The target is the secretion system C-terminal sorting domain-containing protein of Confluentibacter flavum.

Target sequence (its residues carry no prefix): MVLKFGQVFEEINISIVNSMGQKIYNTTFNFSDAVTFGIGNASKGLYFVTVNTNTAETATLKFIKN

Starting antibody Fv (heavy chain H:, light chain L:, each numbered sequentially): VH: EVQLQESGPSLVKPSQTLSLTCSVTGVSITSNVWNWIRKFPGNKFEYMGYIYSPENIYYNPSLKSRISFTRDTSKNQFYLKLNSVTTEDTATYYCAINQLRIWGAGTTVTVSS VL: DVVMTQSPVSLPVSLGDQASISCRSSQSLLFVTGNNFLHWFLQKPGQSPKLLIYKASNLNSGVPDRFSGSGSGTDFTFKISRVEAEDLGVYFCFQTRQRPLTFGGGTKLEIK

The predicted pose of the binder on its target:
Amino acid sequence: MVLKFGQVFEEINISIVNSMGQKIYNTTFNFSDAVTFGIGNASKGLYFVTVNTNTAETATLKFIKN
Amino acid sequence: EVQLQESGPSLVKPSQTLSLTCSVTGVSITSNVWNWIRKFPGNKFEYMGYIYSPENIYYNPSLKSRISFTRDTSKNQFYLKLNSVTTEDTATYYCAINQLRIWGAGTTVTVSS
Amino acid sequence: DVVMTQSPVSLPVSLGDQASISCRSSQSLLFVTGNNFLHWFLQKPGQSPKLLIYKASNLNSGVPDRFSGSGSGTDFTFKISRVEAEDLGVYFCFQTRQRPLTFGGGTKLEIK
């Protein structure tokens, strides 16, 4: 999965939970304007991706792995 | 080595537009977020904003109606324009990159009749 | 805007003394990674600002280890263990946790 931010952030934190609320991924990217991450070993299903940047921006995205 | 240098007029009359240039060596302007900061008399810094690309610009809300940023990738230069200046815009102006880790030397602008 | 309050405004010291500078923010500068987006720089007369400490406690490259930073959330401290003549100037904290970026009012380090 690729997210593009349109500017460089010093820190970008990506956190992913499954439909049961279990955190299965937590990674921080540094000095980046785009991030690439995946959950290739995870089960098929619904996942929630939370994105935080050091400048107080946050978003939660729904993702379906087939 | 990365070097930043601000240039422009040292004296501007009230109501005119202030135009400044940041000239860059040692890094491409397309690979960085370029910030403008000013320092008023009395050691007060104000963050003016940044340009990353023509589509990604931030202006401090305190200046938004008067300020614009542009760039020229062929000259590796960044530009600041500040409209309708008053004596309160008298300051030393800096460009900076890398989350304000690398600063230019600054250029002092006086707004006076 | 995040208000940055720095104290003291002026700090007279003798060479070899420890110096301590306080910076407080009106909002937490702590990020989910555990890092605090609070930084310290020095500006000497006629020179560009020079970064000393980033993310509260990390020394910038080439900065002597007599400089240190500490704190978390809203309260931060900058220290010089043994002041040298080359250390005089004005010290500033600033934050990159929230836009617009904001700065402390500065602390002038004076050699008595």

All structures, and all verdicts on whether binding rises, falls or holds, come from computation rather than measurement.

What do H:V33I, L:V32Q and L:T33N do to the starting design, our first incumbent? In CDR-H1, H:V33 touches V8. In CDR-L1, L:V32 rests against N13 and N52, while L:T33 hydrogen-bonds to E11 and touches T28.

Result: The mutant is predicted to bind more weakly, and its placement on the target is uncertain. Each new side chain is larger, so crowding is possible, but no single edit can be blamed.

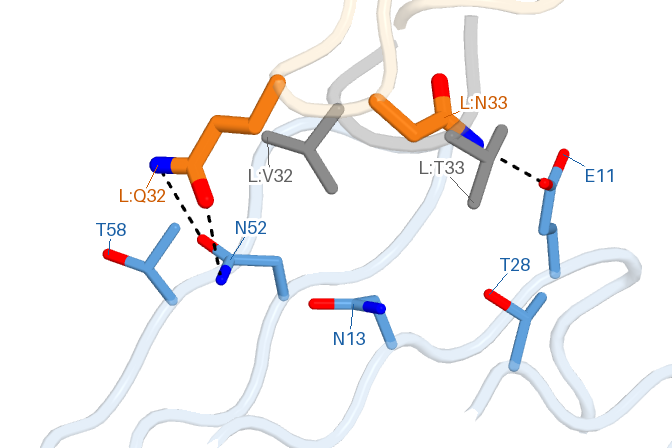
L:V32Q and L:T33N near E11, N13, T28 and N52, with old side chains gray, new ones orange and target residues blue. Each close-up shows one of several predicted models, with close polar atoms joined by dashes; the text counts only contacts that most of the models share.

How does the pair H:R101N and L:K55E fare? H:R101 in CDR-H3 only grazes target F31, whereas L:K55 in CDR-L2 forms salt bridges with E10 and E11.

Result: Predicted binding is far weaker, with no reliable pose. A glutamate facing two target glutamates probably turns attraction into repulsion, though losing the arginine may also matter.

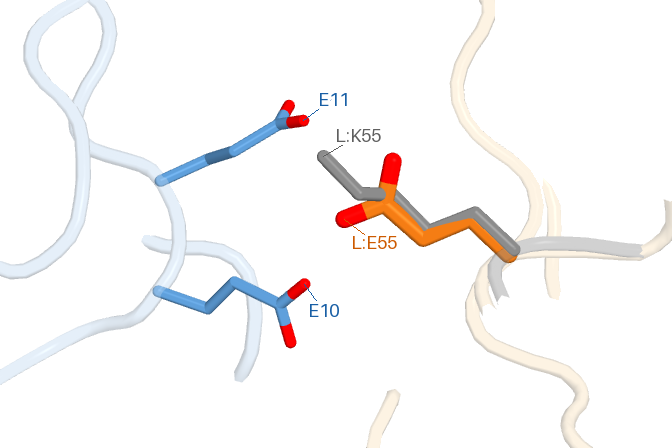
L:K55E by E10 and E11, overlaid on the earlier pose.

What happens with L:R99H? This CDR-L3 arginine hydrogen-bonds to Q7, touches T55 and makes a salt bridge with E57.

Result: The edit is predicted to strengthen binding, and the mutant becomes the incumbent. Histidine keeps only the T55 contact, while H:V33 now reaches Q7. The contacts do not readily explain the gain, although a compact ring may be easier to seat than a long, charged chain.

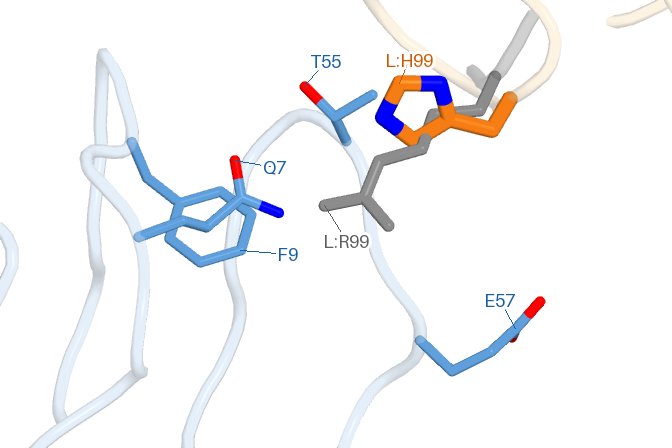
L:R99H with Q7, T55 and E57.

What is the effect of H:N56F? In the incumbent, this CDR-H2 asparagine hydrogen-bonds to the backbone of G6.

Result: The edit is predicted to be tolerated, with little change, and is not kept. The ring lies against G6, and H:Q99 gains a hydrogen bond to the V8 backbone. These contacts may offset the lost bond.

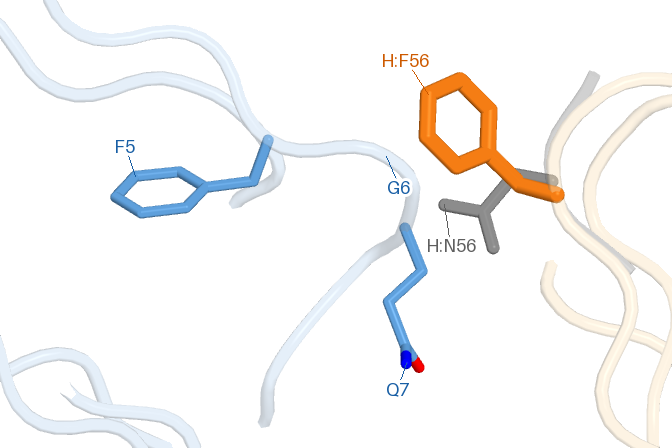
H:N56F beside F5, G6 and Q7.

And H:N56Y, which replaces the same asparagine and its bond to G6?

Result: Predicted binding is again about level, so the incumbent stays. Tyrosine leans on G6 as phenylalanine does, and the same H:Q99 bond appears. Its hydroxyl seems to add nothing.

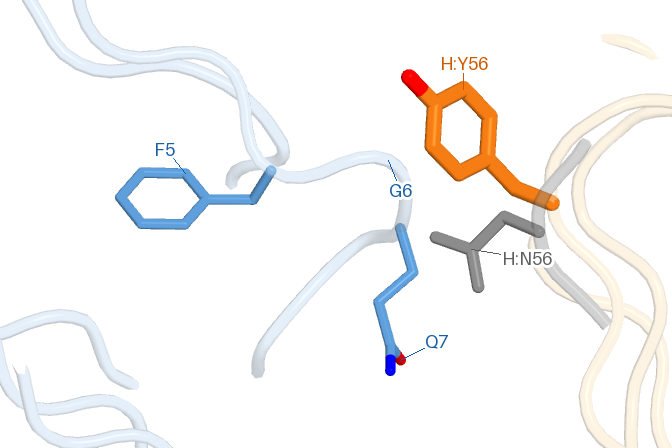
H:N56Y beside F5, G6 and Q7.

What follows from H:Q99I, at a CDR-H3 glutamine that lies against E10?

Result: This mutant is a poorer predicted binder. Isoleucine still touches E10, but the incumbent's salt bridge between H:R101 and E10 disappears. A branched, nonpolar side chain may suit this charged neighbourhood less well.

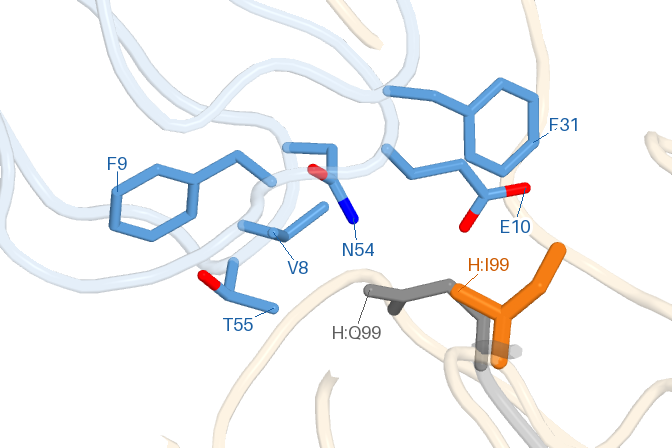
H:Q99I among V8, E10, N54 and target F31.

What does a hydroxyl do in L:F31Y? This CDR-L1 phenylalanine nestles among E11, N52, T53 and N54.

Result: The edit is predicted to be severely damaging, and no dependable pose emerges. The ring probably fits too snugly to leave room for an extra polar group.

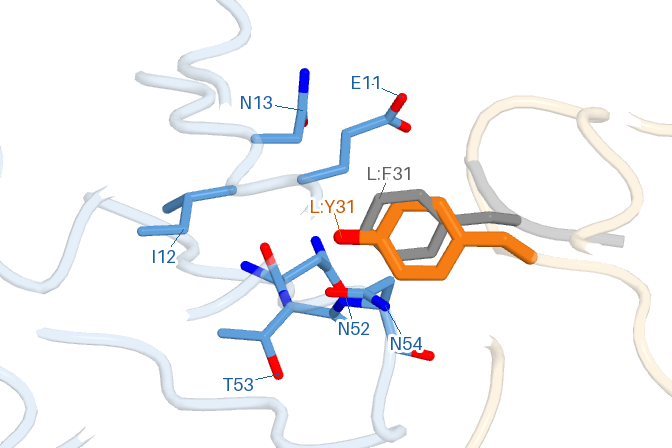
L:F31Y among E11, N13, N52, T53 and N54.

How do H:Y52R, H:N98D and L:Y54T act together? H:Y52 in CDR-H2 covers G6, Q7 and V8 and hydrogen-bonds to target D33. H:N98 in CDR-H3 brushes target F31, and framework residue L:Y54 brushes E10.

Result: The trio is predicted to weaken binding greatly, leaving the pose unresolved. Losing the broad H:Y52 ring is a plausible cause, as is adding an acid near an acidic surface, but the effects cannot be separated.

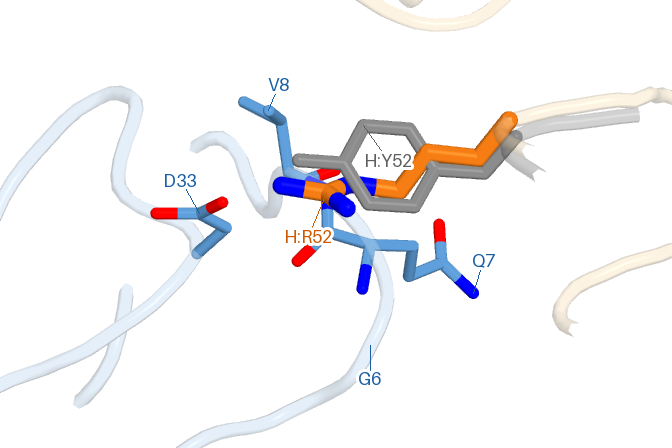
H:Y52R by G6, Q7, V8 and target D33, overlaid on the earlier pose.

What about H:N98I, L:V32Y and L:R97S? H:N98 makes marginal contact with target F31, L:V32 meets N13 and N52, and L:R97 in CDR-L3 hydrogen-bonds to the N54 backbone.

Result: The mutant is a much poorer predicted binder and cannot be placed with confidence. Tyrosine may crowd the valine's spot, and serine is probably too short to replace the arginine's bond. Neither idea is tested alone here.

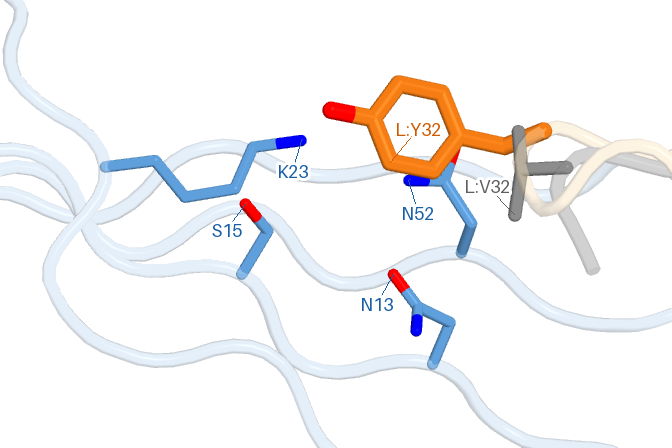
L:V32Y near N13, S15, K23 and N52.

What comes of L:F37D? This CDR-L1 ring lies against E10, E11 and N54.

Result: The edit is predicted to be highly damaging, with no trustworthy pose. Aspartate likely costs twice, removing a broad packing surface and putting negative charge beside two glutamates.

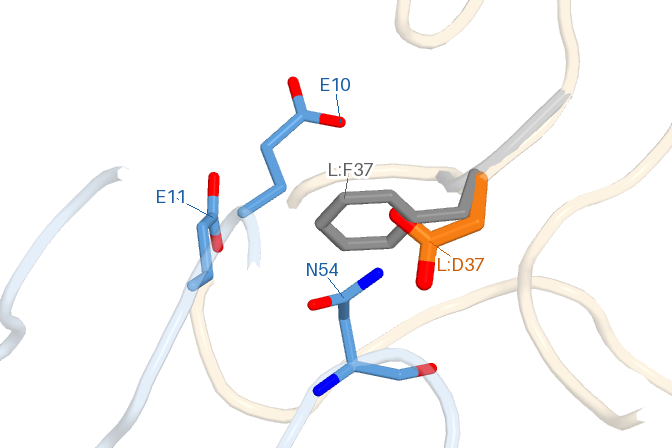
L:F37D by E10, E11 and N54, overlaid on the earlier pose.

What do H:Y52F and L:T96S bring? H:Y52 contacts G6 through V8 and bonds to target D33, while L:T96 in CDR-L3 makes backbone hydrogen bonds to N54 and T55.

Result: The pair is predicted to weaken binding. Phenylalanine touches only V8, and serine keeps only the N54 bond. H:V33 and H:Y50 lose Q7 and H:R101 loses its E10 salt bridge, though H:Q99 gains contact with target F31. The missing tyrosine hydroxyl may loosen the heavy chain's hold, but L:T96S could contribute too.

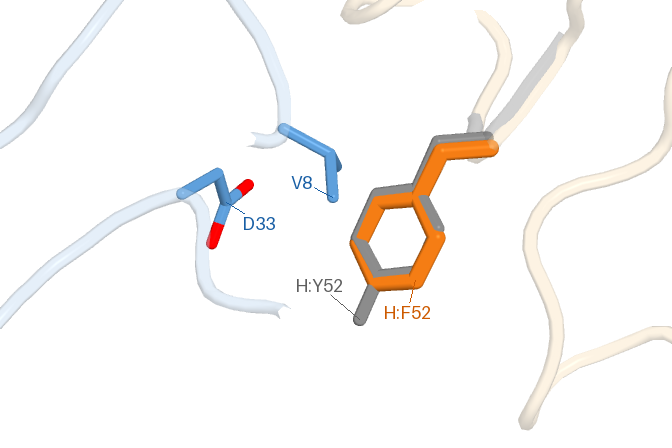
H:Y52F with V8 and target D33, the old binder overlaid on the new pose.

Where do H:V33Y and L:T33S lead? H:V33 sits against Q7 and V8, and L:T33 bonds to E11 and touches T28.

Result: The mutant is predicted to bind far more tightly and becomes the incumbent. H:Y33 keeps the valine's contacts and adds hydrogen bonds to Q7 and the V8 backbone, while L:S33 does what threonine did. H:Y52 also bonds to the V8 backbone and H:N56 reaches Q7, though H:Y50 loses Q7, H:Y52 loses G6 and H:Q99 loses E10. Tyrosine plausibly suits this loop by offering both a ring and a hydroxyl, but neither edit is tested alone.

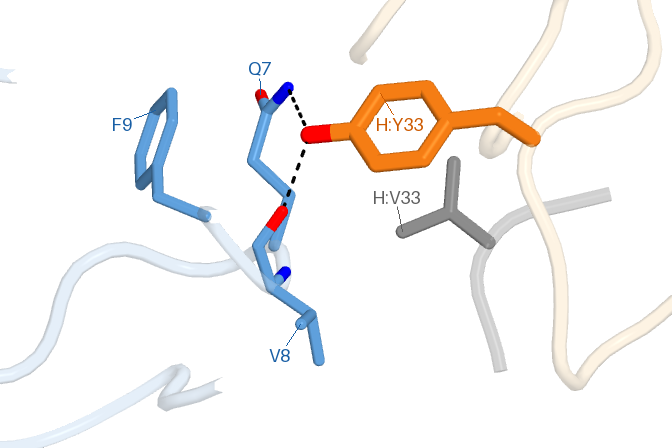
H:V33Y with Q7, V8 and F9.

How does the incumbent respond to H:N56F, L:S33A and L:F37H? H:N56 bonds to the G6 backbone and touches Q7. L:S33 bonds to E11 and touches T28, and L:F37 meets E10, E11 and N54.

Result: Predicted binding drops steeply, and the pose is in doubt. H:N56F was tolerated in an earlier incumbent, so suspicion falls on the light chain, where alanine cannot bond to E11 and histidine is a smaller, more polar ring.

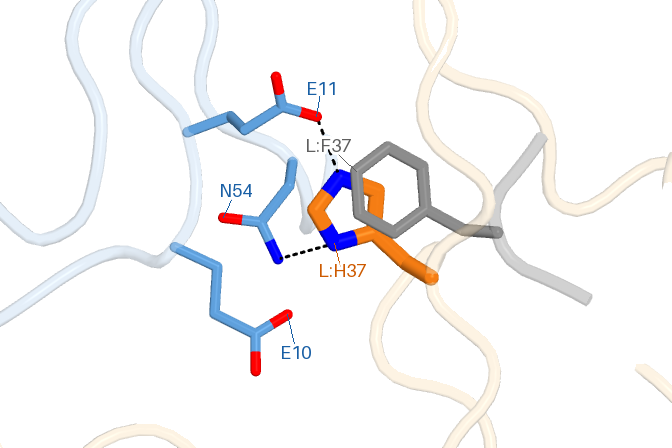
L:F37H with E10, E11 and N54.

What is the outcome of H:Y52T, L:V32I and L:S33A? H:Y52 touches Q7 and bonds to the V8 backbone, L:V32 meets N13, and L:S33 bonds to E11 beside T28.

Result: The mutant is predicted to bind much more weakly, without a settled pose. Threonine lacks the tyrosine's reach and alanine lacks the serine's hydroxyl, so hydrogen bonds may be lost on both chains. Each edit's share is unknown.

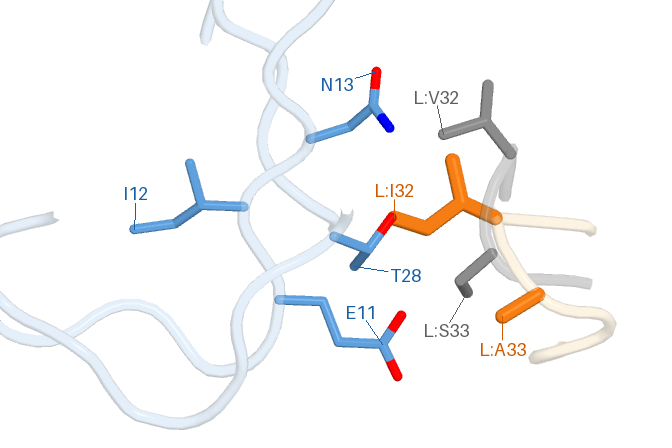
L:V32I and L:S33A near E11, N13 and T28, overlaid on the earlier pose.

What do H:S31D, H:N32D and H:N56S change? The first two residues, in CDR-H1, have no lasting target contact. H:N56 bonds to the G6 backbone and touches Q7.

Result: The combination is predicted to be advantageous, and all three edits enter the incumbent. H:S56 hydrogen-bonds to Q7, and L:R97 gains a backbone-to-backbone bond with A56, while H:Y33 loses its packing against Q7. The aspartates still make no sustained contact. The new bonds may help, but no one edit can take the credit.

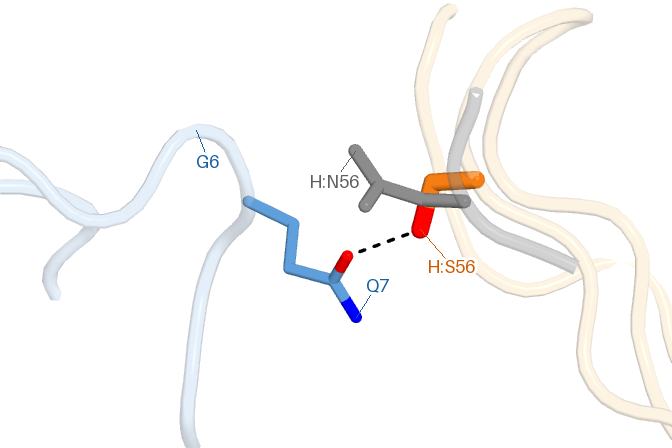
H:N56S with G6 and Q7.

What does L:F31T do? The phenylalanine now touches E11, N13, N52, T53 and N54.

Result: The edit is predicted to weaken binding sharply. Threonine touches and hydrogen-bonds to E11 but reaches none of the others, and L:K55 loses its E11 salt bridge. L:R97 gains a bond to the T53 backbone and L:Q98 meets A56, yet these apparently cannot replace the ring's packing. Together with L:F31Y, this suggests a site closely matched to phenylalanine.

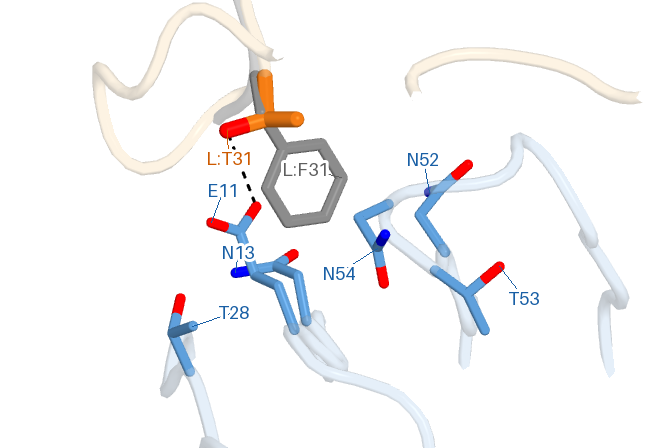
L:F31T among E11, N13, N52, T53 and N54.

How does L:R97Y fare? The arginine hydrogen-bonds to the N54 backbone, and its own backbone pairs with that of A56.

Result: The mutant is a far poorer predicted binder. The A56 bond survives and L:K55 gains packing against E10, but both this position and L:T96 lose their bonds to N54. Arginine's long, flexible hydrogen-bond donor probably secures CDR-L3 against this target loop in a way a rigid ring cannot.

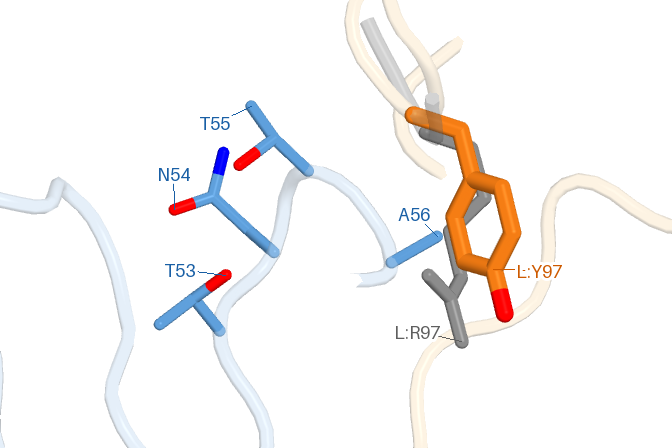
L:R97Y along T53, N54, T55 and A56.

What happens when L:F31H joins L:R97F? L:F31 spans E11, N13 and N52 through N54, while L:R97 bonds to the backbones of N54 and A56.

Result: The pair is predicted to be very damaging, and no clear pose is found. Histidine may fill the phenylalanine's site poorly, and the new phenylalanine has no side-chain donor for N54. Both positions also suffer from single edits, so both may contribute.

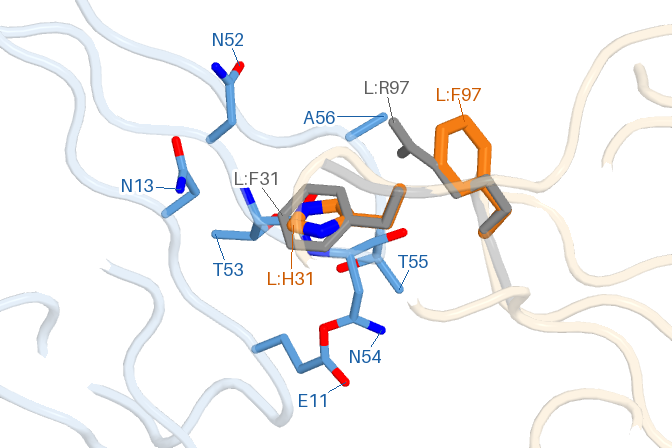
L:F31H and L:R97F by E11, N13 and N52 through A56, overlaid on the earlier pose.

The best design overall is the incumbent carrying H:S31D, H:N32D, H:V33Y, H:N56S, L:T33S and L:R99H. It is predicted to bind far more tightly than the start, with a confidently modelled interface.

Final sequence: VH: EVQLQESGPSLVKPSQTLSLTCSVTGVSITDDYWNWIRKFPGNKFEYMGYIYSPESIYYNPSLKSRISFTRDTSKNQFYLKLNSVTTEDTATYYCAINQLRIWGAGTTVTVSS VL: DVVMTQSPVSLPVSLGDQASISCRSSQSLLFVSGNNFLHWFLQKPGQSPKLLIYKASNLNSGVPDRFSGSGSGTDFTFKISRVEAEDLGVYFCFQTRQHPLTFGGGTKLEIK

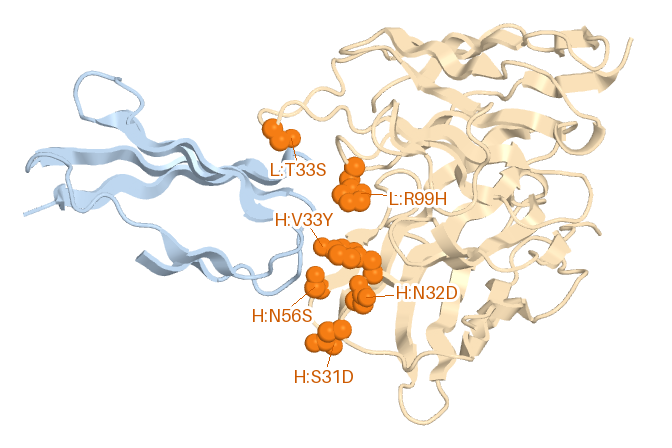
The final complex, with the target pale blue, the binder pale orange and side chains that differ from the start as orange spheres.

For this target, the predictions favor hydroxyl-bearing heavy-chain residues around Q7 and V8. H:Y33 and H:Y52 combine packing with hydrogen bonds to the V8 backbone, while H:Y33, H:Y50 and H:S56 bond to Q7. Position H:56 appears permissive, having also accepted aromatic rings in an earlier incumbent.

Around E10 and E11, they favor the positive charge of L:K55, small hydrogen-bonding residues at L:S33 and L:N35, and phenylalanines at L:F31 and L:F37, with a compact L:V32 against N13. Along N54 to A56, they favor the backbone bond of L:T96, arginine at L:97 and histidine over arginine at L:99.

The clearest things to avoid, each shown by a single edit, are tyrosine or threonine at L:31, an acid at L:37, tyrosine at L:97 and, less severely, isoleucine at H:99. Combined edits also argue, less firmly, against reversing the charge of L:K55, replacing H:Y52, enlarging L:V32 or removing the hydroxyl of L:S33.